Engineering a nanobody against a DNA repair methyltransferase

The surface this nanobody covers is a patch of helix and adjoining loops, mixing acidic, amide and hydrophobic side chains, on methylated-DNA--protein-cysteine methyltransferase from Alteromonadaceae. Every structure and binding effect described here is predicted by computation, not measured.

Target sequence: MIYTGFVNSVQGPVKVEATDEGVTAIAFLSSDEAEQYNALGDEAYAHTHSCTNAITDEGCRQLKAYFDGQLQKFDLPLTPKGTVFQNQVWQALQQVKYGETASYLDIAKAIGNPKAVRAVGMANGRNPIAIVVPCHRIIGSNKTLTGYAGGLPRKQYLLNLEGAQGVLWS

Starting nanobody: QVQLVESGGALVQPGGSLRLSCAASGFTISGKISRWYRQAPGKEREWVAGMSKSDGSTSYEDSVKGRFTISRDDARNTVYLQMNSLKPEDTAVYYCNVVSELGYWGQGTQVTVSS

In silico complex, binder last:
């Protein structure tokens, strides 16, 4: 059974999905979903669209604290579904600390496959658990923002929230 | 024009006190995350203190707890860092950071603690 919870942010609402075993997905709502969320308000949308468990409740608590600038490290059971390679990449992403960045090459080296930079970029973009698995912390080797599933404004927002240094914006 | 300007950095003896100010112009700090960072020579910038946007609760890096206090005056659009019982290891450039959708940084103010 898939459970759901929601947390608002300055860049729009975020959905947390979990089973009884762990978090399976975290993503920003689509434009249509975000519009409905804004029209109803946090409590009414949550009442109508949530089916929560202990894991979604804790995930939402930690995300709220993160967006408030008060949480730097997540502690949640994560059960993302993906290939062996994808999971290697997502595990390596989790070693990039709050407020730090890494290049795609750094991640390719960390998984023992320095030739796999393009494949790392693809796996990074397919990360099902945004924010908690920090794909937004991976930037170009020239310190510029490159693709993000939630869009570059959200990537910039997350890096600003974390106080990241040396990132070349706009 | 949007900017943050830190002031109050000085040379001070160990055990002394300083109050840093961070004045915002071009935007309001109310309802935003306010933070102080510092950067010692040859080291990366490190978080020192933060104030929640939601309820104004404060948090501190372990080495400054009980010695430093972050505060905010919304009427003056200014963030403060009161630093007491200063130690030589507190020597750094101190930076103000205010965050909502955008992240704003000041240019920094030098604090030197030397006997």
């Amino acid at each position: 059974m898939i459970y759901t919870g929601f947390v608002n942010s300055v860049q729009g609402p975020v959905k947390v999905e979990a089973t009884d075993e762990g978090v399976t997905a975290i993503a920003f709502l689509s434009s249509d979903e975000a519009e409905q969320y804004n029209a109803l308000g946090d409590e009414a949308y949550a009442h109508t669209h949530s089916c929560t468990n202990a894991i979604t409740d804790e995930g939402c608590r930690q995300l709220k604290a993160y967006f408030d600038g008060q949480l730097q490290k997540f502690d949640l059971p994560l059960t993302p579904k993906g290939t062996v390679f994808q999971n290697q990449v997502w595990q390596a992403l989790q070693q990039v600390k709050y407020g730090e960045t890494a290049s795609y090459l750094d991640i390719a080296k960390a998984i023992g496959n320095p030739k796999a930079v393009r494949a790392v970029g693809m796996a990074n973009g397919r990360n099902p658990i945004a924010i908690v698995v920090p794909c937004h912390r991976i930037i170009g080797s020239n310190k510029t923002l490159t693709g993000y599933a939630g869009g570059l404004p959200r990537k910039q927002y997350l890096l600003n929230l974390e106080g990241a240094q040396g990132v070349l914006w706009s | 024009q949007v900017q943050l300007v830190e002031s109050g950095g000085a040379l001070v003896q160990p055990g002394g006190s300083l109050r840093l100010s961070c004045a915002a112009s071009g935007f309001t700090i109310s309802g935003k995350i306010s933070r102080w960072y510092r950067q010692a020579p040859g080291k990366e910038r490190e978080w020192v203190a933060g104030m929640s946007k939601s309820d104004g609760s404060t948090s501190y890096e372990d080495s400054v707890k009980g010695r430093f206090t972050i505060s905010r005056d919304d009427a003056r659009n200014t963030v403060y860092l009161q630093m007491n019982s200063l130690k030589p290891e507190d020597t750094a450039v101190y930076y103000c950071n205010v965050v909502s959708e955008l992240g704003y940084w000041g240019q920094g103010t030098q604090v030197t603690v030397s006997s």

Nanobody residues are numbered sequentially, not by an antibody scheme. Each mutant is compared with the parent sequence, the best design up to that point.

The first mutant is I33W/S54D/S100V. In the parent, I33 of CDR1 rests against target D68 and G69, S54 of CDR2 hydrogen-bonds to D68, and S100 of CDR3 grazes target V10 and Y157. These substitutions lower predicted affinity sharply, leaving no reliable pose. Tryptophan may be too bulky and aspartate may repel D68, but neither effect is isolated.

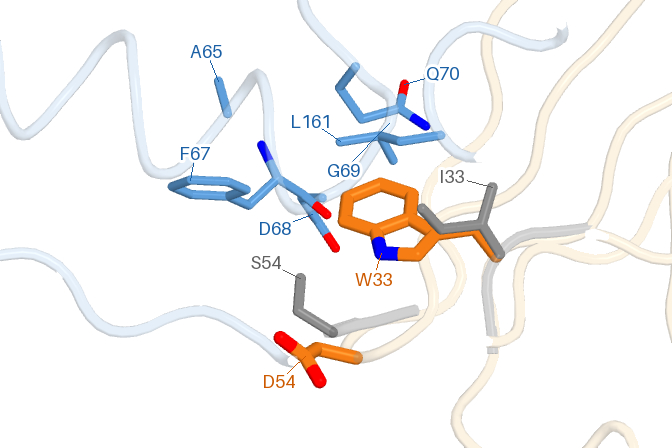
I33W and S54D overlaid on the parent's pose near target D68 and G69, with old side chains gray, new ones orange and target residues blue. Throughout, dashed lines are the polar contacts of just the one model drawn; the text goes by what most predictions agree on, which may be fewer bonds.

S52N/S54T changes two CDR2 serines that hydrogen-bond to target D68; S52 also lies against target Q70. The pair appears strongly detrimental to predicted binding. No dependable pose emerges, perhaps because larger side chains disturb the close fit around the carboxylate.

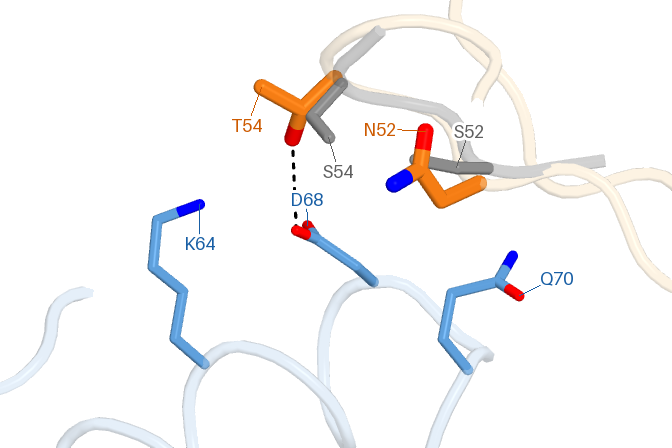
S52N and S54T beside target D68 and Q70.

In G50Q/V99I, the original G50 of CDR2 only brushes target Q70, and V99 of CDR3 brushes target N160 and L161. For this mutant, predicted binding is lower. Q50 hydrogen-bonds to the target's G69 backbone, I99 packs against N160 and L161, and binder S57 bonds to Q70. However, the binder loses contacts from I33 to G69, S59 to Q70 and W105 to target Q165, so the new contacts seem to come at the expense of established ones.

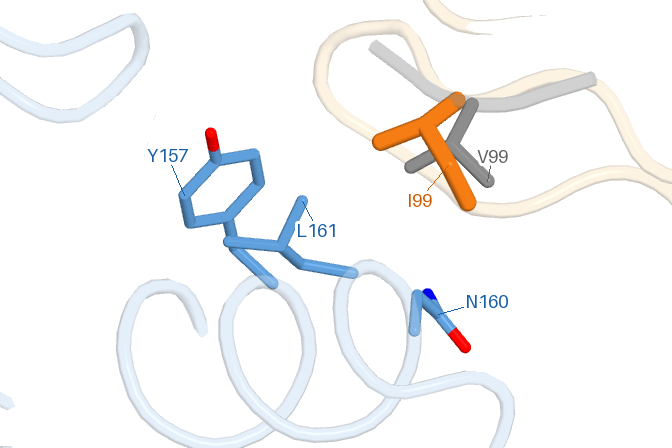
V99I near target Y157, N160 and L161.

M51S/K53N/E101W replaces M51, marginally in contact with target Q70; K53, which packs against target D68 and bonds to it through its backbone; and E101, which lies on target V10. The variant shows poorer predicted binding. It has no trustworthy pose, so contacts cannot identify the cause.

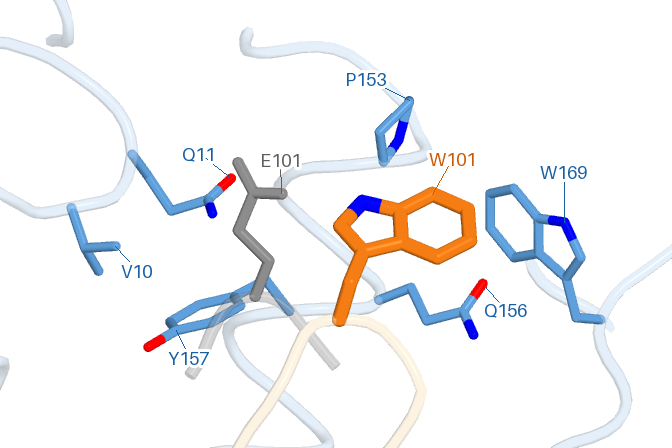
E101W near target V10, Q11 and Y157.

I33V/S59V alters the isoleucine on target D68 and G69 and a CDR2 serine that hydrogen-bonds to target Q70. With these substitutions, predicted affinity falls steeply and the pose becomes uncertain. Valine is shorter than isoleucine and lacks serine's hydroxyl, so either loss could matter.

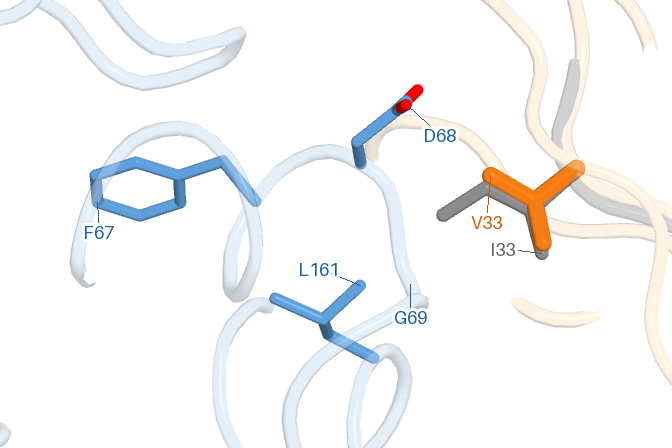
I33V overlaid on the parent's pose near target D68 and G69.

S52Y/S54K returns to the serines bonded to target D68. This binder is predicted to underperform the parent by a wide margin, and it cannot be placed reliably. Lysine might complement the acid, but the two large side chains probably fit poorly where small hydroxyls served.

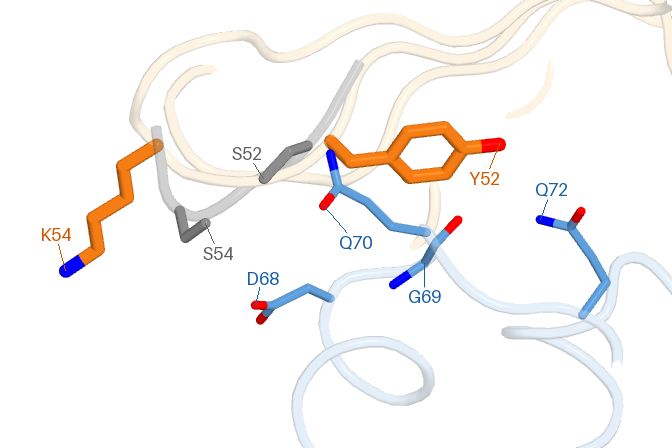
S52Y and S54K near target D68, G69 and Q70.

R35K/G50A/S54T involves R35, which hydrogen-bonds to target Y98 and the L161 backbone, along with G50 near target Q70 and S54 on target D68. The combination raises predicted affinity greatly and becomes the parent sequence. K35 keeps arginine's hydrogen bonds, A50 lightly touches G69 and Q70, and T54 gives up serine's bonds to D68. Framework Y37 now packs against target G163, suggesting that the nanobody seats more closely.

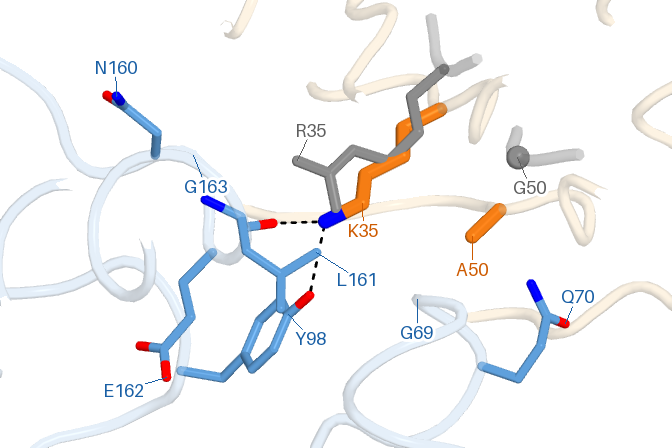
R35K and G50A near target G69, Q70, Y98 and L161.

K35L acts alone on the lysine bonded to target Y98 and the L161 backbone. It appears severely detrimental to predicted binding, with no credible pose. Leucine's side chain has neither a charge nor a hydrogen-bond donor, which suggests that this polar link anchors the interface.

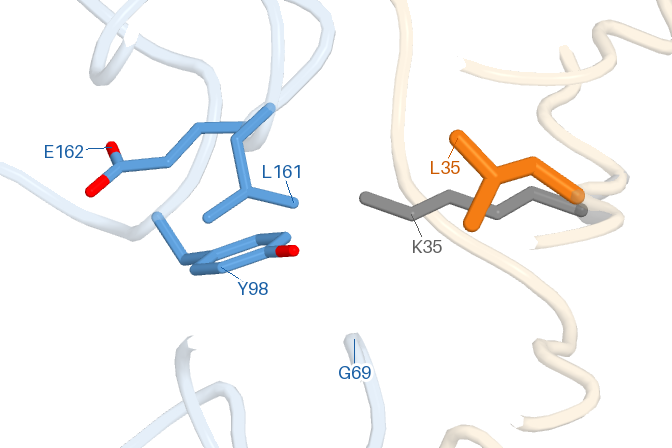
K35L overlaid on the parent's pose near target Y98 and L161.

K35R/A50G reverts that lysine and the alanine beside target G69 and Q70, retaining T54. For this mutant, predicted binding is much lower. R35 makes the same hydrogen bonds and binder M51 gains a backbone bond to Q70, so the contacts do not explain the drop. The earlier gain evidently needs K35, A50 or both. Because a pose survives with T54, the trouble in S52N/S54T probably involved N52.

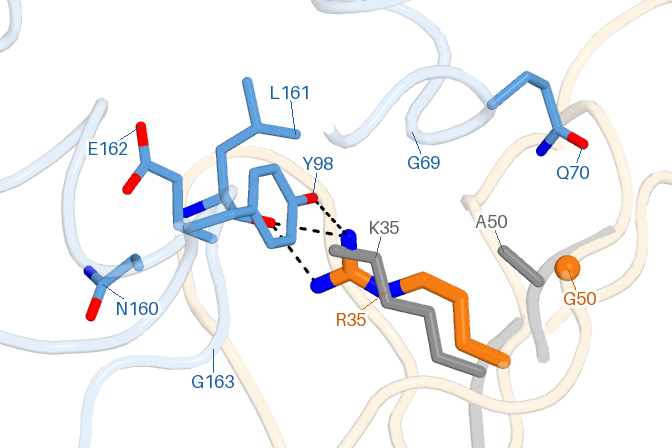
K35R and A50G near target G69, Q70, Y98 and L161.

S100R replaces a CDR3 serine that just reaches target Y157. The variant shows better predicted binding and becomes the parent. R100 makes only light contact with target V10 and Y157, but its neighbor V99 now packs against target N160. The benefit may come from how the loop settles.

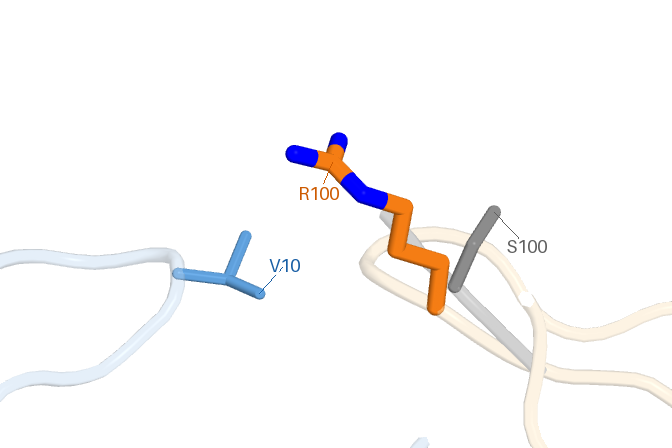
S100R beside target V10.

G103W changes a CDR3 glycine that grazes target N160. Predicted affinity falls heavily, and no reliable pose remains. The position may lack room for an indole ring, or the loop may need glycine's backbone freedom.

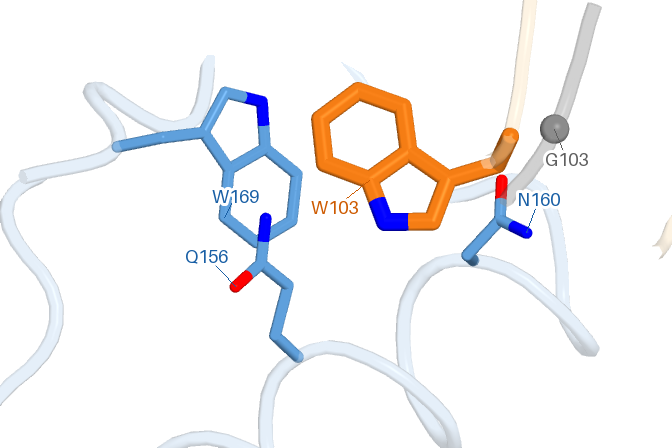
G103W near target Q156, N160 and W169.

I33F/K35R/G103D alters the residues facing target D68 and G69, Y98 and L161, and N160, respectively. This binder is predicted to fall far short of the parent and has no settled pose. Each substitution is suspect, since earlier mutants that enlarged I33, restored R35 or replaced G103 also lost ground.

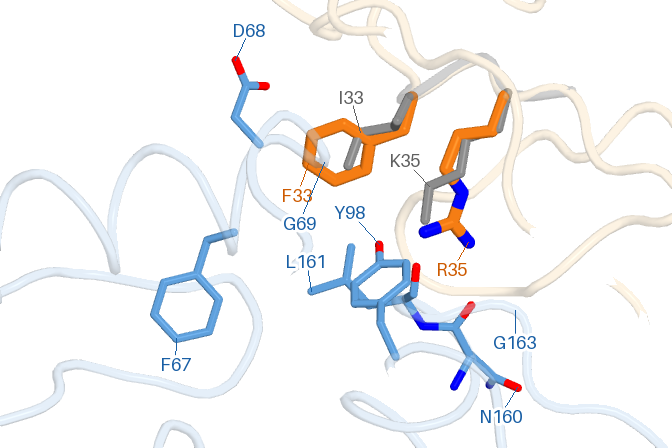
I33F and K35R overlaid on the parent's pose near target D68, G69, Y98 and L161.

A50L/S52L/G103N replaces A50 beside target G69 and Q70, S52 bonded to target D68, and G103 near target N160. The substitutions lower predicted affinity drastically, leaving the pose undetermined. All three enlarge small residues, so crowding is plausible, and leucine also removes the hydroxyl that served D68.

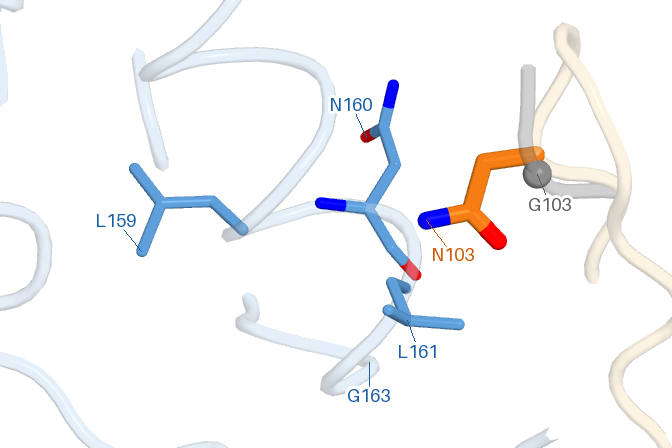
G103N overlaid on the parent's pose near target N160 and L161.

V99M/G103R changes the valine packed against target N160 and L161, and again the glycine near N160. The pair appears highly detrimental to predicted binding and yields no convincing pose. Methionine may contribute, but aromatic, acidic, amide and basic replacements of G103 have now all accompanied large losses, pointing to a need for glycine.

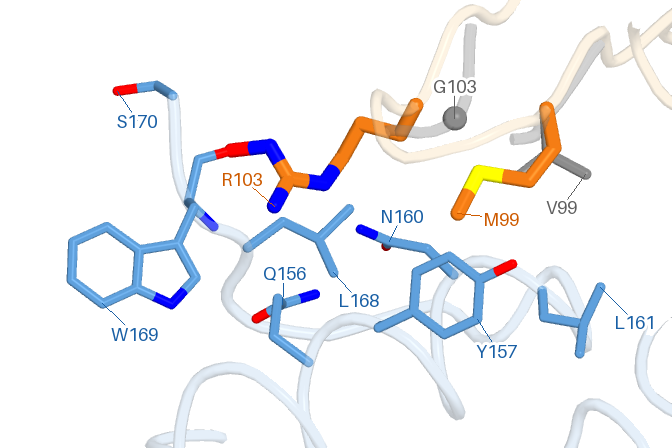
V99M and G103R near target Y157, N160 and L161.

E101N/L102V modifies the middle of CDR3. In the current parent, E101 lies on target V10, hydrogen-bonds to Q11 and bonds through its backbone to N160, which L102 only skims. For this mutant, predicted binding is higher, and it becomes the parent. N101 and V102 keep the same contacts, so these offer no explanation. Shedding a negative charge near an acidic target may help, as may the smaller valine.

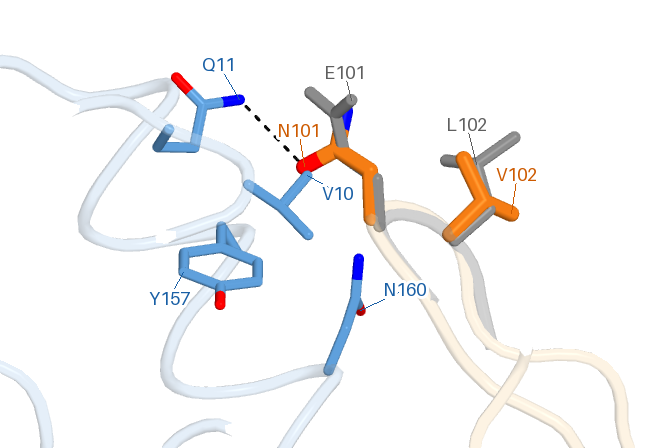
E101N and L102V near target V10, Q11 and N160.

K53S replaces a lysine that now hydrogen-bonds to the target's F67 backbone and, through its own backbone, to D68. The variant shows essentially unchanged predicted binding, and the parent is retained. S53 keeps the backbone bond and trades the F67 link for a side-chain bond to D68, apparently an even exchange.

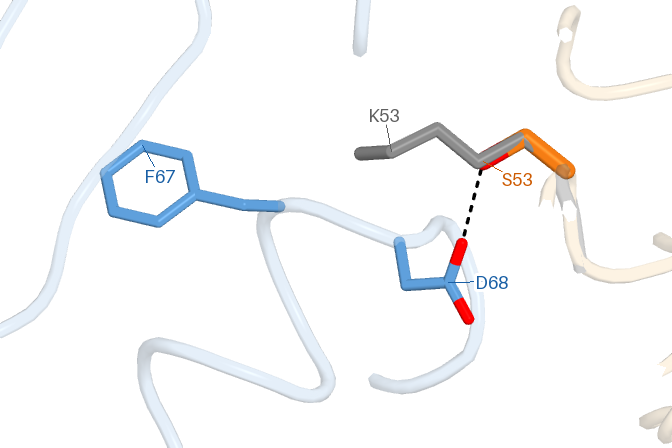
K53S beside target F67 and D68.

S57R/V102Y changes two peripheral residues, S57 near target Q70 and V102 near target N160. With these substitutions, predicted affinity falls. R57 only brushes target D68 and Q70, and Y102 only brushes N160, while the binder loses hydrogen bonds from S52 to D68, K53 to F67 and N101 to N160. The added bulk probably displaces the loops.

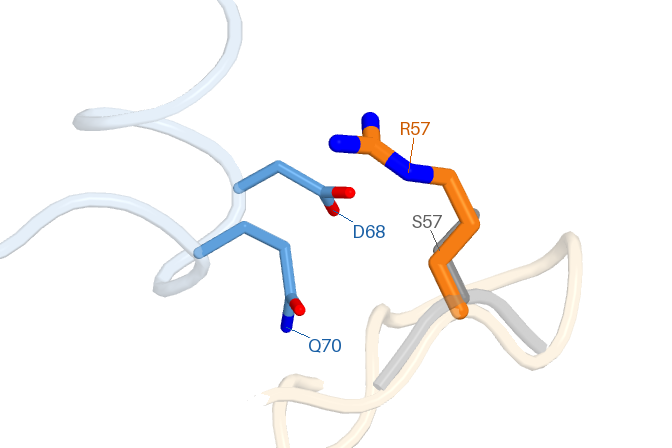
S57R near target D68 and Q70.

The best design carries R35K/G50A/S54T/S100R/E101N/L102V. It is predicted to bind far better than the starting nanobody, with a confidently modelled interface.

Final nanobody: QVQLVESGGALVQPGGSLRLSCAASGFTISGKISKWYRQAPGKEREWVAAMSKTDGSTSYEDSVKGRFTISRDDARNTVYLQMNSLKPEDTAVYYCNVVRNVGYWGQGTQVTVSS

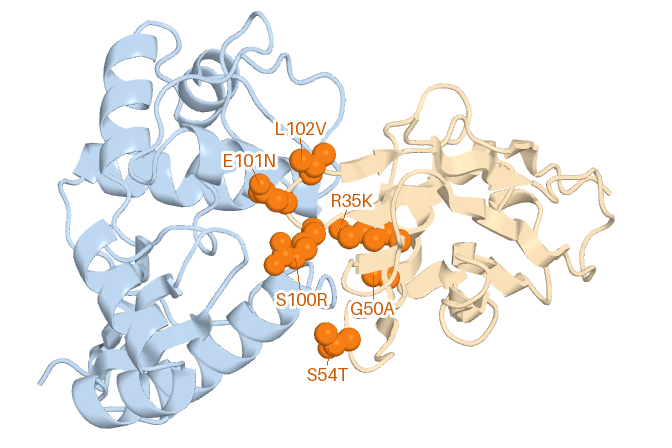
The final complex, with the target pale blue, the binder pale orange and the substituted side chains as orange spheres.

The predictions favor a binder that meets this target with compact, well-placed side chains. Target Y98 and the L161 backbone call for a hydrogen-bond donor at binder position 35, best supplied by lysine in combination with A50. The target loop region from F67 to Q70 suits isoleucine at 33, serine hydroxyls at 52 and 59, and either lysine or serine at 53. Against target V10, Q11, N160 and L161, the favored CDR3 has V99, R100, the N101/V102 pair and G103. Framework Y37, R45, W47 and W105 complete the interface at target E162, G163, Q165 and Q72.

The predictions disfavor leucine at 35 and replacement of G103. Bulky residues at 33, 50 and 52 also look risky, although they were tested only in combinations. A new contact is worth little if it displaces the hydrogen bonds already holding the loops in place.